Engineer: The target is dynein light chain, with this sequence: MPPIDETKPAGSASPAPREKLEAQVKSADMTEDMQQEAVEVAQEAMAKFTLEKDIAQHIKRTFDERKGPTWHCIVGRNFGSFVTHETKHFIYFYLGHCAILLFKTQ

The minibinder starts from this sequence: MVQRYLVAIAEEAKGKFEQIGILKTYEEAEKLLIKEIEKRGYDISKAEKKEEDPNYVNQIVLQYTVENENGDKLNGYVISIEMPQ

Here is the predicted structure of the unmutated complex.
């Protein structure tokens, strides 16, 4: 499960703009630029879609188009704790109530 | 693109997402997932099971959640994915 109410944790000293959800990257094996792109595409998907499967499809297909196949994206509430990942090009992050897993296979 | 079924396991105590295999049918994937859960010392008869329509794509279509005697928690997944032909 993603942490509930991750958009603005209690005790934050700085109010953030309310137009975007804040991401918490939990584990990554990709460049910082690609991590930022994954978060931005996920923010876009969550603004357009409410169903987890539609959010996942948008992210996956966007990355397939931009970075080449084959990317896989799963959106859910909790995938357990992740420290390392065996595949290349991997990110696991929370965005609002969603846990988002995005990774590439050959 | 064709639909395939990724079998994956996440054990919370080990802190990793383990990809087991990619199979052509939901039935083959479920069978492999159950086998791999039991191989790791978890009792499938005690698992919480959640299912979705296996024709959905880019979605978890089967999830088992189970604890062992030590309180370690495992999540097992069948994930419907799109692969090149």
């Amino acid at each position: 499960m993603p942490p509930i109410d991750e958009t603005k944790p209690a005790g934050s000293a700085s109010p953030a703009p309310r137009e975007k959800l804040e991401a918490q990257v939990k584990s990554a094996d990709m460049t910082e630029d690609m991590q930022q792109e994954a978060v931005e595409v996920a923010q876009e998907a969550m603004a357009k879609f409410t169903l987890e499967k539609d959010i996942a499809q948008h992210i996956k297909r966007t990355f397939d188009e931009r970075k080449g196949p084959t990317w896989h994206c799963i959106v859910g509430r909790n995938f357990g704790s992740f420290v390392t990942h065996e595949t290349k090009h991997f990110i696991y992050f929370y965005l609002g109530h969603c846990a988002i897993l995005l990774f590439k296979t050959q | 693109m064709v639909q395939r079924y990724l079998v994956a396991i996440a054990e919370e105590a080990k802190g990793k997402f383990e990809q087991i295999g990619i199979l052509k049918t939901y039935e083959e994937a479920e069978k492999l997932l159950i086998k791999e859960i039991e191989k790791r010392g978890y009792d499938i008869s005690k698992a919480e099971k959640k299912e979705e329509d296996p024709n959905y794509v880019n979605q978890i279509v089967l999830q088992y959640t189970v604890e062992n005697e030590n309180g370690d928690k495992l999540n097992g997944y069948v994930i419907s994915i799109e692969m090149p032909q």

Analyst: Every structure and outcome here is a prediction, and none comes from a binding measurement.

Engineer: What does Met1 to Trp do at the binder's N-terminus?

Analyst: It is predicted to bind better, so this variant becomes the parent sequence. Met1 only brushes the target's Asp64, and Trp1 is just as lightly in touch with the target's Arg61. Such faint contacts do not explain the gain.

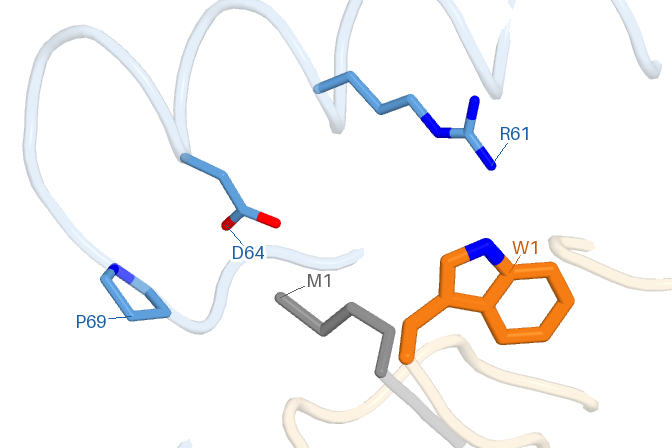
Met1 to Trp, with the old side chain in gray, the new one in orange, and target residues Arg61, Asp64 and Pro69 in blue. The close-ups each come from a single predicted structure, whose polar contacts are dashed; the text follows the consensus of the predictions, so the two can differ.

Engineer: With Trp1 in place, how does Gln19 to Met fare, in the binder's second strand?

Analyst: It brings a large predicted loss, and Gln19 stays. The glutamine rests against the target's Phe103, and methionine keeps that contact while also reaching Thr105. Elsewhere, though, binder Glu82 stops leaning on target Lys60, and binder Met83 leaves target Thr70. Accommodating the methionine may shift the binder enough to cost more than the local contact adds.

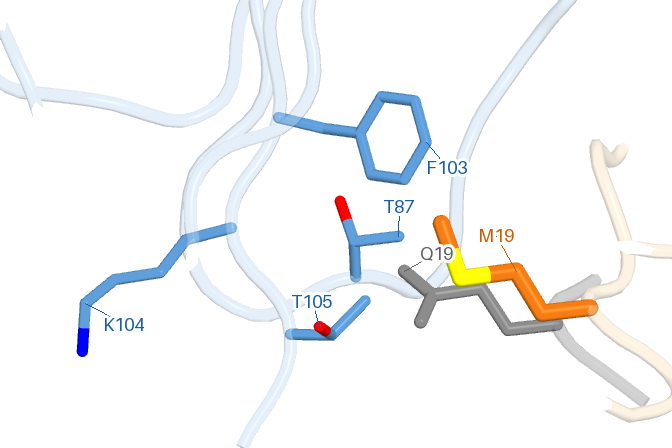
Gln19 to Met, shown with target residues Thr87, Phe103, Lys104 and Thr105.

Engineer: What about Lys16 to Leu, in a binder loop?

Analyst: Predicted binding is about the same, so the parent sequence is unchanged. Lys16 makes a hydrogen bond from its backbone to that of target Val83, whereas Leu16 only grazes the target's Thr84 and His85. That bond does not use the lysine side chain, and the even result suggests the positive charge contributes little.

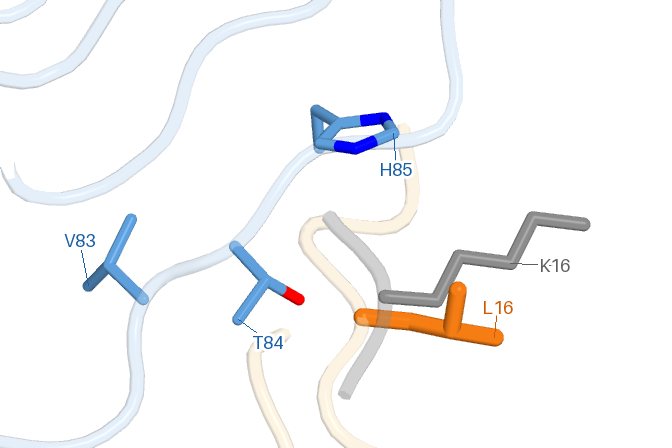
Lys16 to Leu, beside target residues Val83, Thr84 and His85.

Engineer: The next step is Gln59 to Tyr, in the binder's fourth strand. What happens?

Analyst: It outperforms the parent sequence in silico and is carried forward. Gln59 has slight contact with the target's Lys53 and Ile74, and Tyr59 skims those residues plus Glu52. A broad, rigid ring may cover this patch between helix and strand better than a flexible amide, though contacts this light make that a tentative reading.

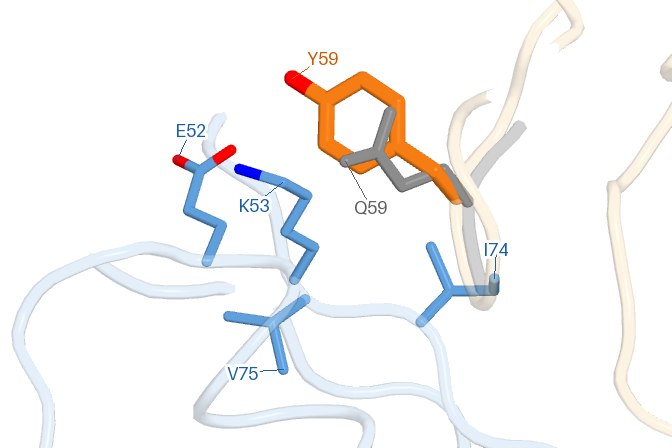
Gln59 to Tyr, with target residues Glu52, Lys53, Ile74 and Val75.

Engineer: And Tyr56 to Asp, in the nearby binder loop?

Analyst: The model finds it about as likely to bind, and Tyr56 is retained. The tyrosine has no lasting contact with the target. Asp56 sits against target Lys53 and forms a salt bridge with it, while binder Glu82 gains a hydrogen bond to target Gln57. Charged groups give up favorable interactions with water when they pair, which may be why the new bridge brings no clear benefit.

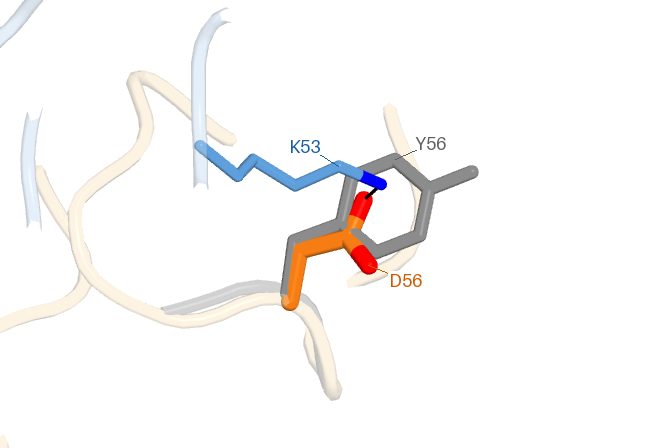
Tyr56 to Asp, shown with the target's Lys53.

Engineer: How does Ile81 to Val turn out, in the binder's fifth strand?

Analyst: It gives a better predicted binder, and Val81 joins Trp1 and Tyr59 in the parent sequence. Both side chains lie against the target's His72, and both have the branched shape that suits a strand, but valine is one carbon smaller. With it, binder Leu6 also reaches His72, binder Gln19 hydrogen-bonds to the backbone of target Lys104, and binder Glu82 hydrogen-bonds to target Gln57. The trimmed side chain plausibly lets the surrounding sheet settle closer.

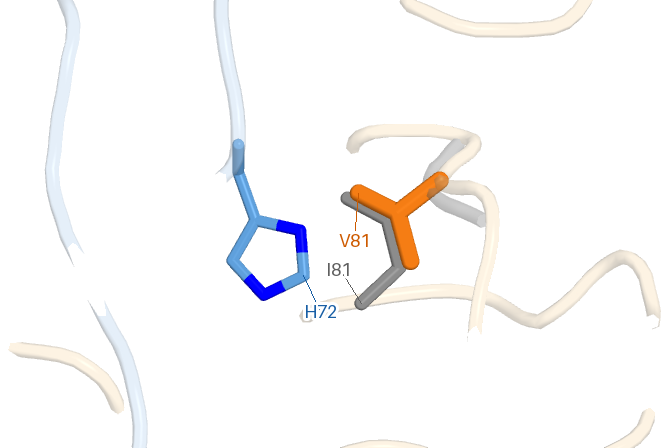
Ile81 to Val, next to the target's His72.

Engineer: Back at binder position 59, what comes of Tyr59 to Gly?

Analyst: That variant is predicted to bind far worse, so Tyr59 remains. In the current parent sequence the ring rests on target Lys53, while glycine manages only a glancing contact with target Ile74. Binder Leu6 also loses target His72, and hydrogen bonds disappear between binder Gly15 and target Val83 and between binder Gln19 and target Lys104. Glycine removes the packing surface and tends to loosen strands, and either effect could spread through the interface.

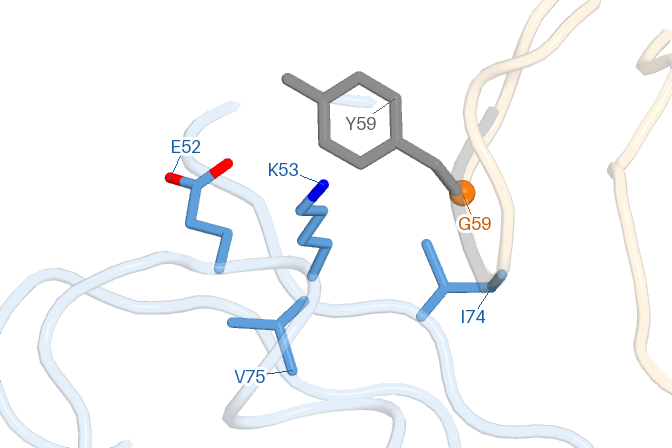
Tyr59 to Gly, with target residues Glu52, Lys53, Ile74 and Val75.

Engineer: What does the model make of Gln19 to Ile in the binder?

Analyst: It is level with the parent sequence in silico and is not adopted. Isoleucine keeps the contact with target Phe103 and adds Thr87, but its side chain cannot hydrogen-bond to the target's Lys104 backbone. Hydrogen bonds from binder Gln63 to target Phe79 and from binder Glu82 to target Gln57 also go. Added nonpolar contact may offset these losses. Since isoleucine is tolerated, methionine's trouble here probably lies in its shape or flexibility more than its nonpolar character.

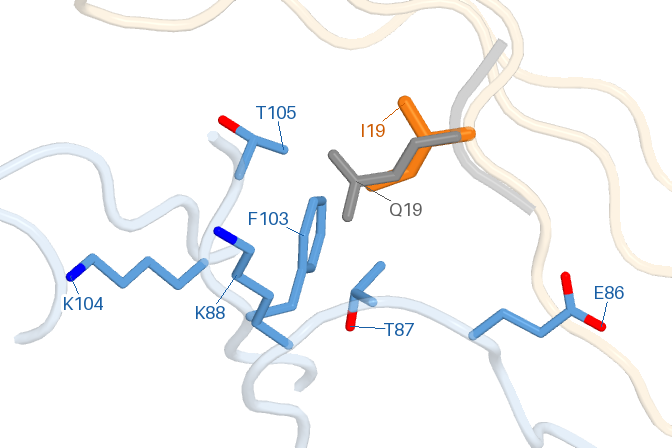
Gln19 to Ile, among target residues including Thr87, Phe103 and Lys104.

Engineer: What about Ile60 to Leu, in the binder's fourth strand?

Analyst: There is no clear predicted gain or loss, and Ile60 stays. Either isomer nestles against the target's Ile74 and Phe79. Binder Asn58 picks up contact with target Ala56, while binder Gln63 and Glu82 lose the same hydrogen bonds as in the previous step. This hydrophobic patch seems to accept either branching pattern.

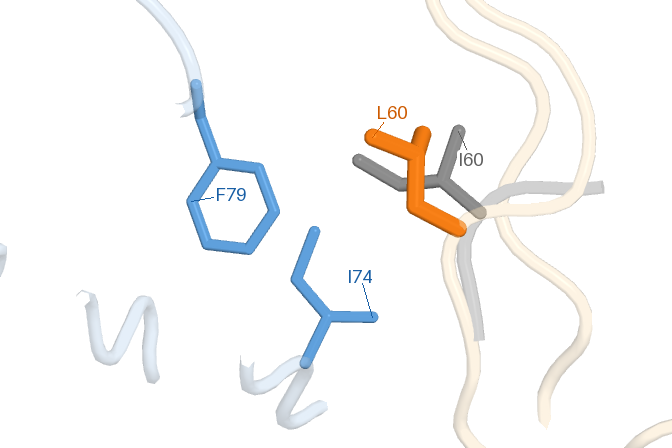
Ile60 to Leu, beside target residues Ile74 and Phe79.

Engineer: How does Ile79 to Thr do, in the binder's fifth strand?

Analyst: It is far less likely to bind, by the model, and is set aside. Ile79 presses against the target's Ile74. With threonine the binder cannot be placed reliably on the target, so there are no new contacts to interpret. Threonine keeps the branching but is smaller and carries a hydroxyl, which probably suits this nonpolar spot poorly.

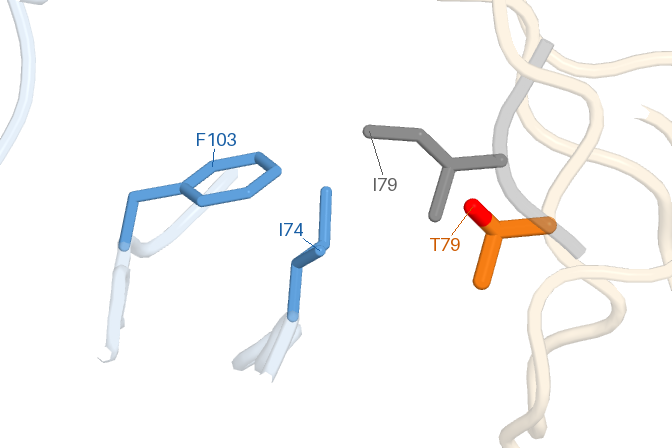
Ile79 to Thr, shown with target residues Ile74 and Phe103.

Engineer: Glu18 to Arg reverses a charge in the binder's second strand. What follows?

Analyst: Predicted binding hardly moves, and the parent sequence keeps Glu18. The glutamate just brushes target Glu86, and arginine finds no stable partner, so the opposite charge yields no salt bridge. The hydrogen bonds from binder Gln19 to target Lys104 and binder Glu82 to target Gln57 drop out, which suggests neither is essential.

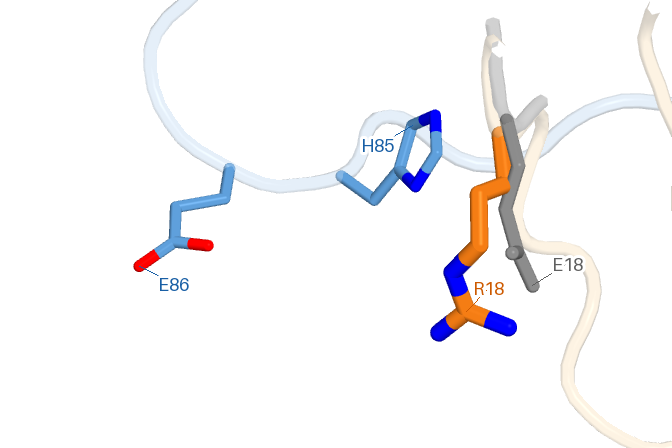
Glu18 to Arg, near target residues His85 and Glu86.

Engineer: And Asn58 to Tyr, in the binder's fourth strand?

Analyst: It underperforms in silico by a wide margin, so Asn58 stays. Asparagine lies against Gln57 on the target's helix. Tyrosine spreads across Ala56, Gln57 and Lys60 of that helix and hydrogen-bonds to Gln57. Meanwhile binder Leu6 parts from target His72, binder Tyr59 from target Lys53, and binder Gly15 loses its backbone hydrogen bond with target Thr84. The bulky ring may act as a wedge, making its own contacts while lifting other parts of the binder away.

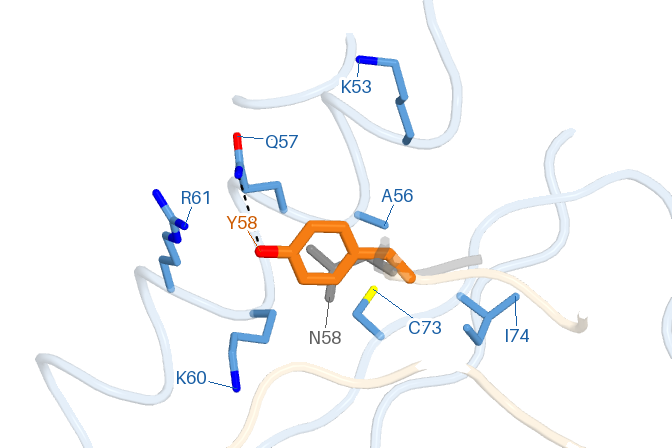
Asn58 to Tyr, among target residues including Lys53, Ala56, Gln57 and Lys60.

Engineer: What is the result of Leu6 to Tyr, in the binder's first strand?

Analyst: It makes a much poorer predicted binder, and Leu6 is kept. Leucine fits against the rings of target His72 and Phe103, whereas the tyrosine variant has no trustworthy bound arrangement. A likely reason is that this space cannot take a longer, rigid side chain with a polar tip.

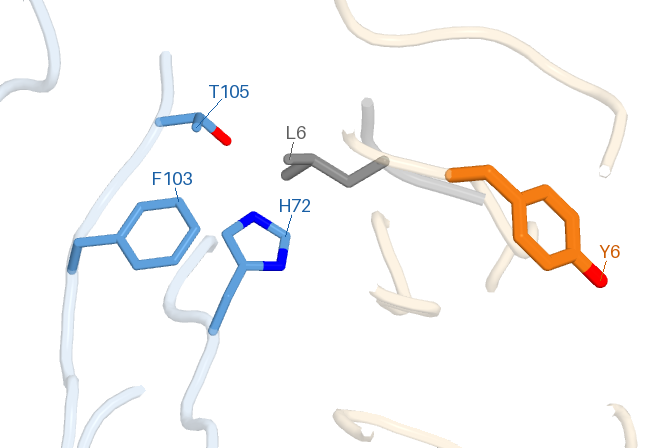
Leu6 to Tyr, with target residues His72, Phe103 and Thr105.

Engineer: Returning to binder position 79, how does Ile79 to Leu compare?

Analyst: It is predicted to bind about as well as the parent sequence, which retains Ile79. Leucine holds the contact with target Ile74 and extends to Phe103. Binder Asn58 gains target Ala56, while binder Gln19 and Glu82 lose their hydrogen bonds to target Lys104 and Gln57, respectively. Set beside threonine, this suggests that hydrophobic bulk matters more here than exact shape.

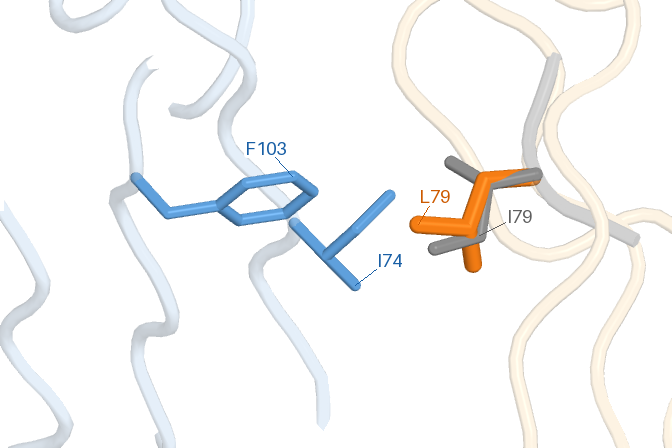
Ile79 to Leu, beside target residues Ile74 and Phe103.

Engineer: What does Phe17 to Leu do, in the loop before the binder's second strand?

Analyst: The mutation is a predicted loss and is not carried forward. Phe17 sits in a hydrophobic cluster formed by the target's Phe82, Phe90, Leu101 and Phe103, of which leucine reaches only Phe82. Binder Leu6, Gln19 and Tyr59 also lose their respective links to target His72, Lys104 and Lys53. The aromatic ring appears to span a pocket that leucine underfills.

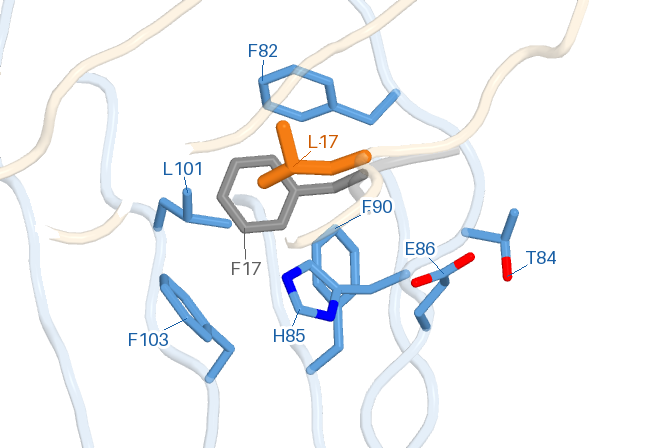
Phe17 to Leu, among target residues including Phe82, Phe90, Leu101 and Phe103.

Engineer: How about Glu82 to Ala, in the binder's fifth strand?

Analyst: Binding is predicted to be far worse, so Glu82 stays. On the target's helix, glutamate forms a salt bridge with Arg61, hydrogen-bonds to Gln57 and lies along Lys60. Alanine preserves only a hydrogen bond from its backbone to Lys60. Binder Leu6, Gly15 and Tyr59 also lose their respective links to target His72, Val83 and Lys53. Other steps shed the Gln57 bond without clear cost, so the salt bridge and packing probably matter more, though this mutation cannot separate them.

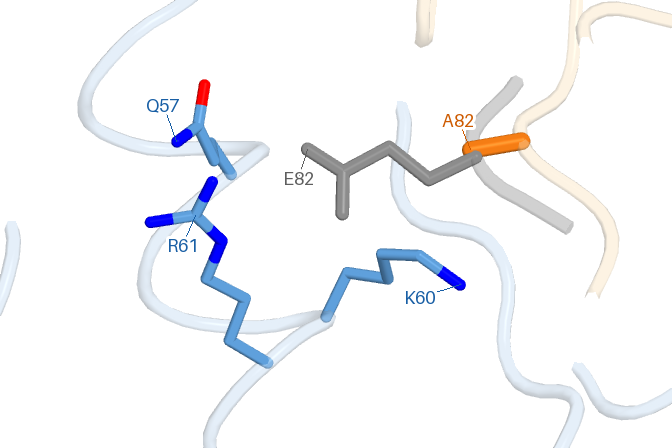
Glu82 to Ala, shown with target residues Gln57, Lys60 and Arg61.

Engineer: Which design comes out best overall?

Analyst: The one combining Met1 to Trp, Gln59 to Tyr and Ile81 to Val. It is predicted to bind far better than the starting design, and its interface is modelled with confidence.

Its sequence is: WVQRYLVAIAEEAKGKFEQIGILKTYEEAEKLLIKEIEKRGYDISKAEKKEEDPNYVNYIVLQYTVENENGDKLNGYVISVEMPQ

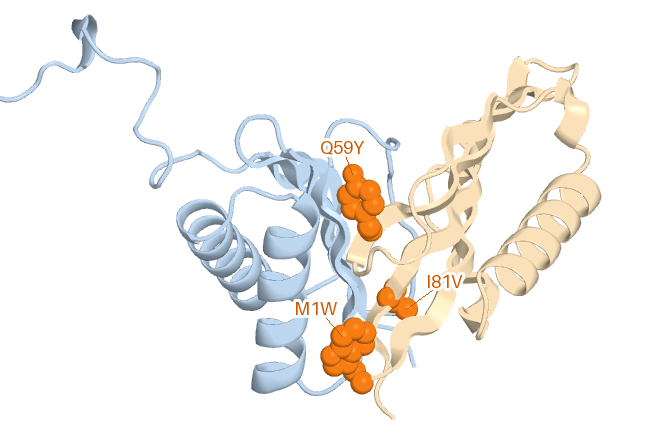
The whole final complex, with the target in pale blue, the binder in pale orange, and the side chains that differ from the start as orange spheres.

Engineer: So what does this target want from a binder?

Analyst: The predictions favor a closely fitted hydrophobic face over the target's strands and neighboring loops. On the binder, that means an aromatic ring at position 17 for the pocket around target Phe82 and Phe103, leucine at 6 and a compact valine at 81 against target His72, and isoleucine or leucine at 60 and 79 against target Ile74. Along the target's helix, they favor binder Tyr59 beside Lys53 and binder Glu82 paired with Arg61. Tryptophan is preferred to methionine at binder position 1, for reasons the contacts leave unclear. Binder Gly15, Gln63 and Tyr77 hydrogen-bond to the target's backbone, though no mutation tests them directly.

The changes to avoid, by the model, are a small polar residue at binder position 79, tyrosine's bulk at 6 or 58, methionine at 19, and cutting back the side chains at 17, 59 or 82. The charge changes at 16, 18 and 56 make little predicted difference. A new local contact seems to help only when the rest of the interface stays seated.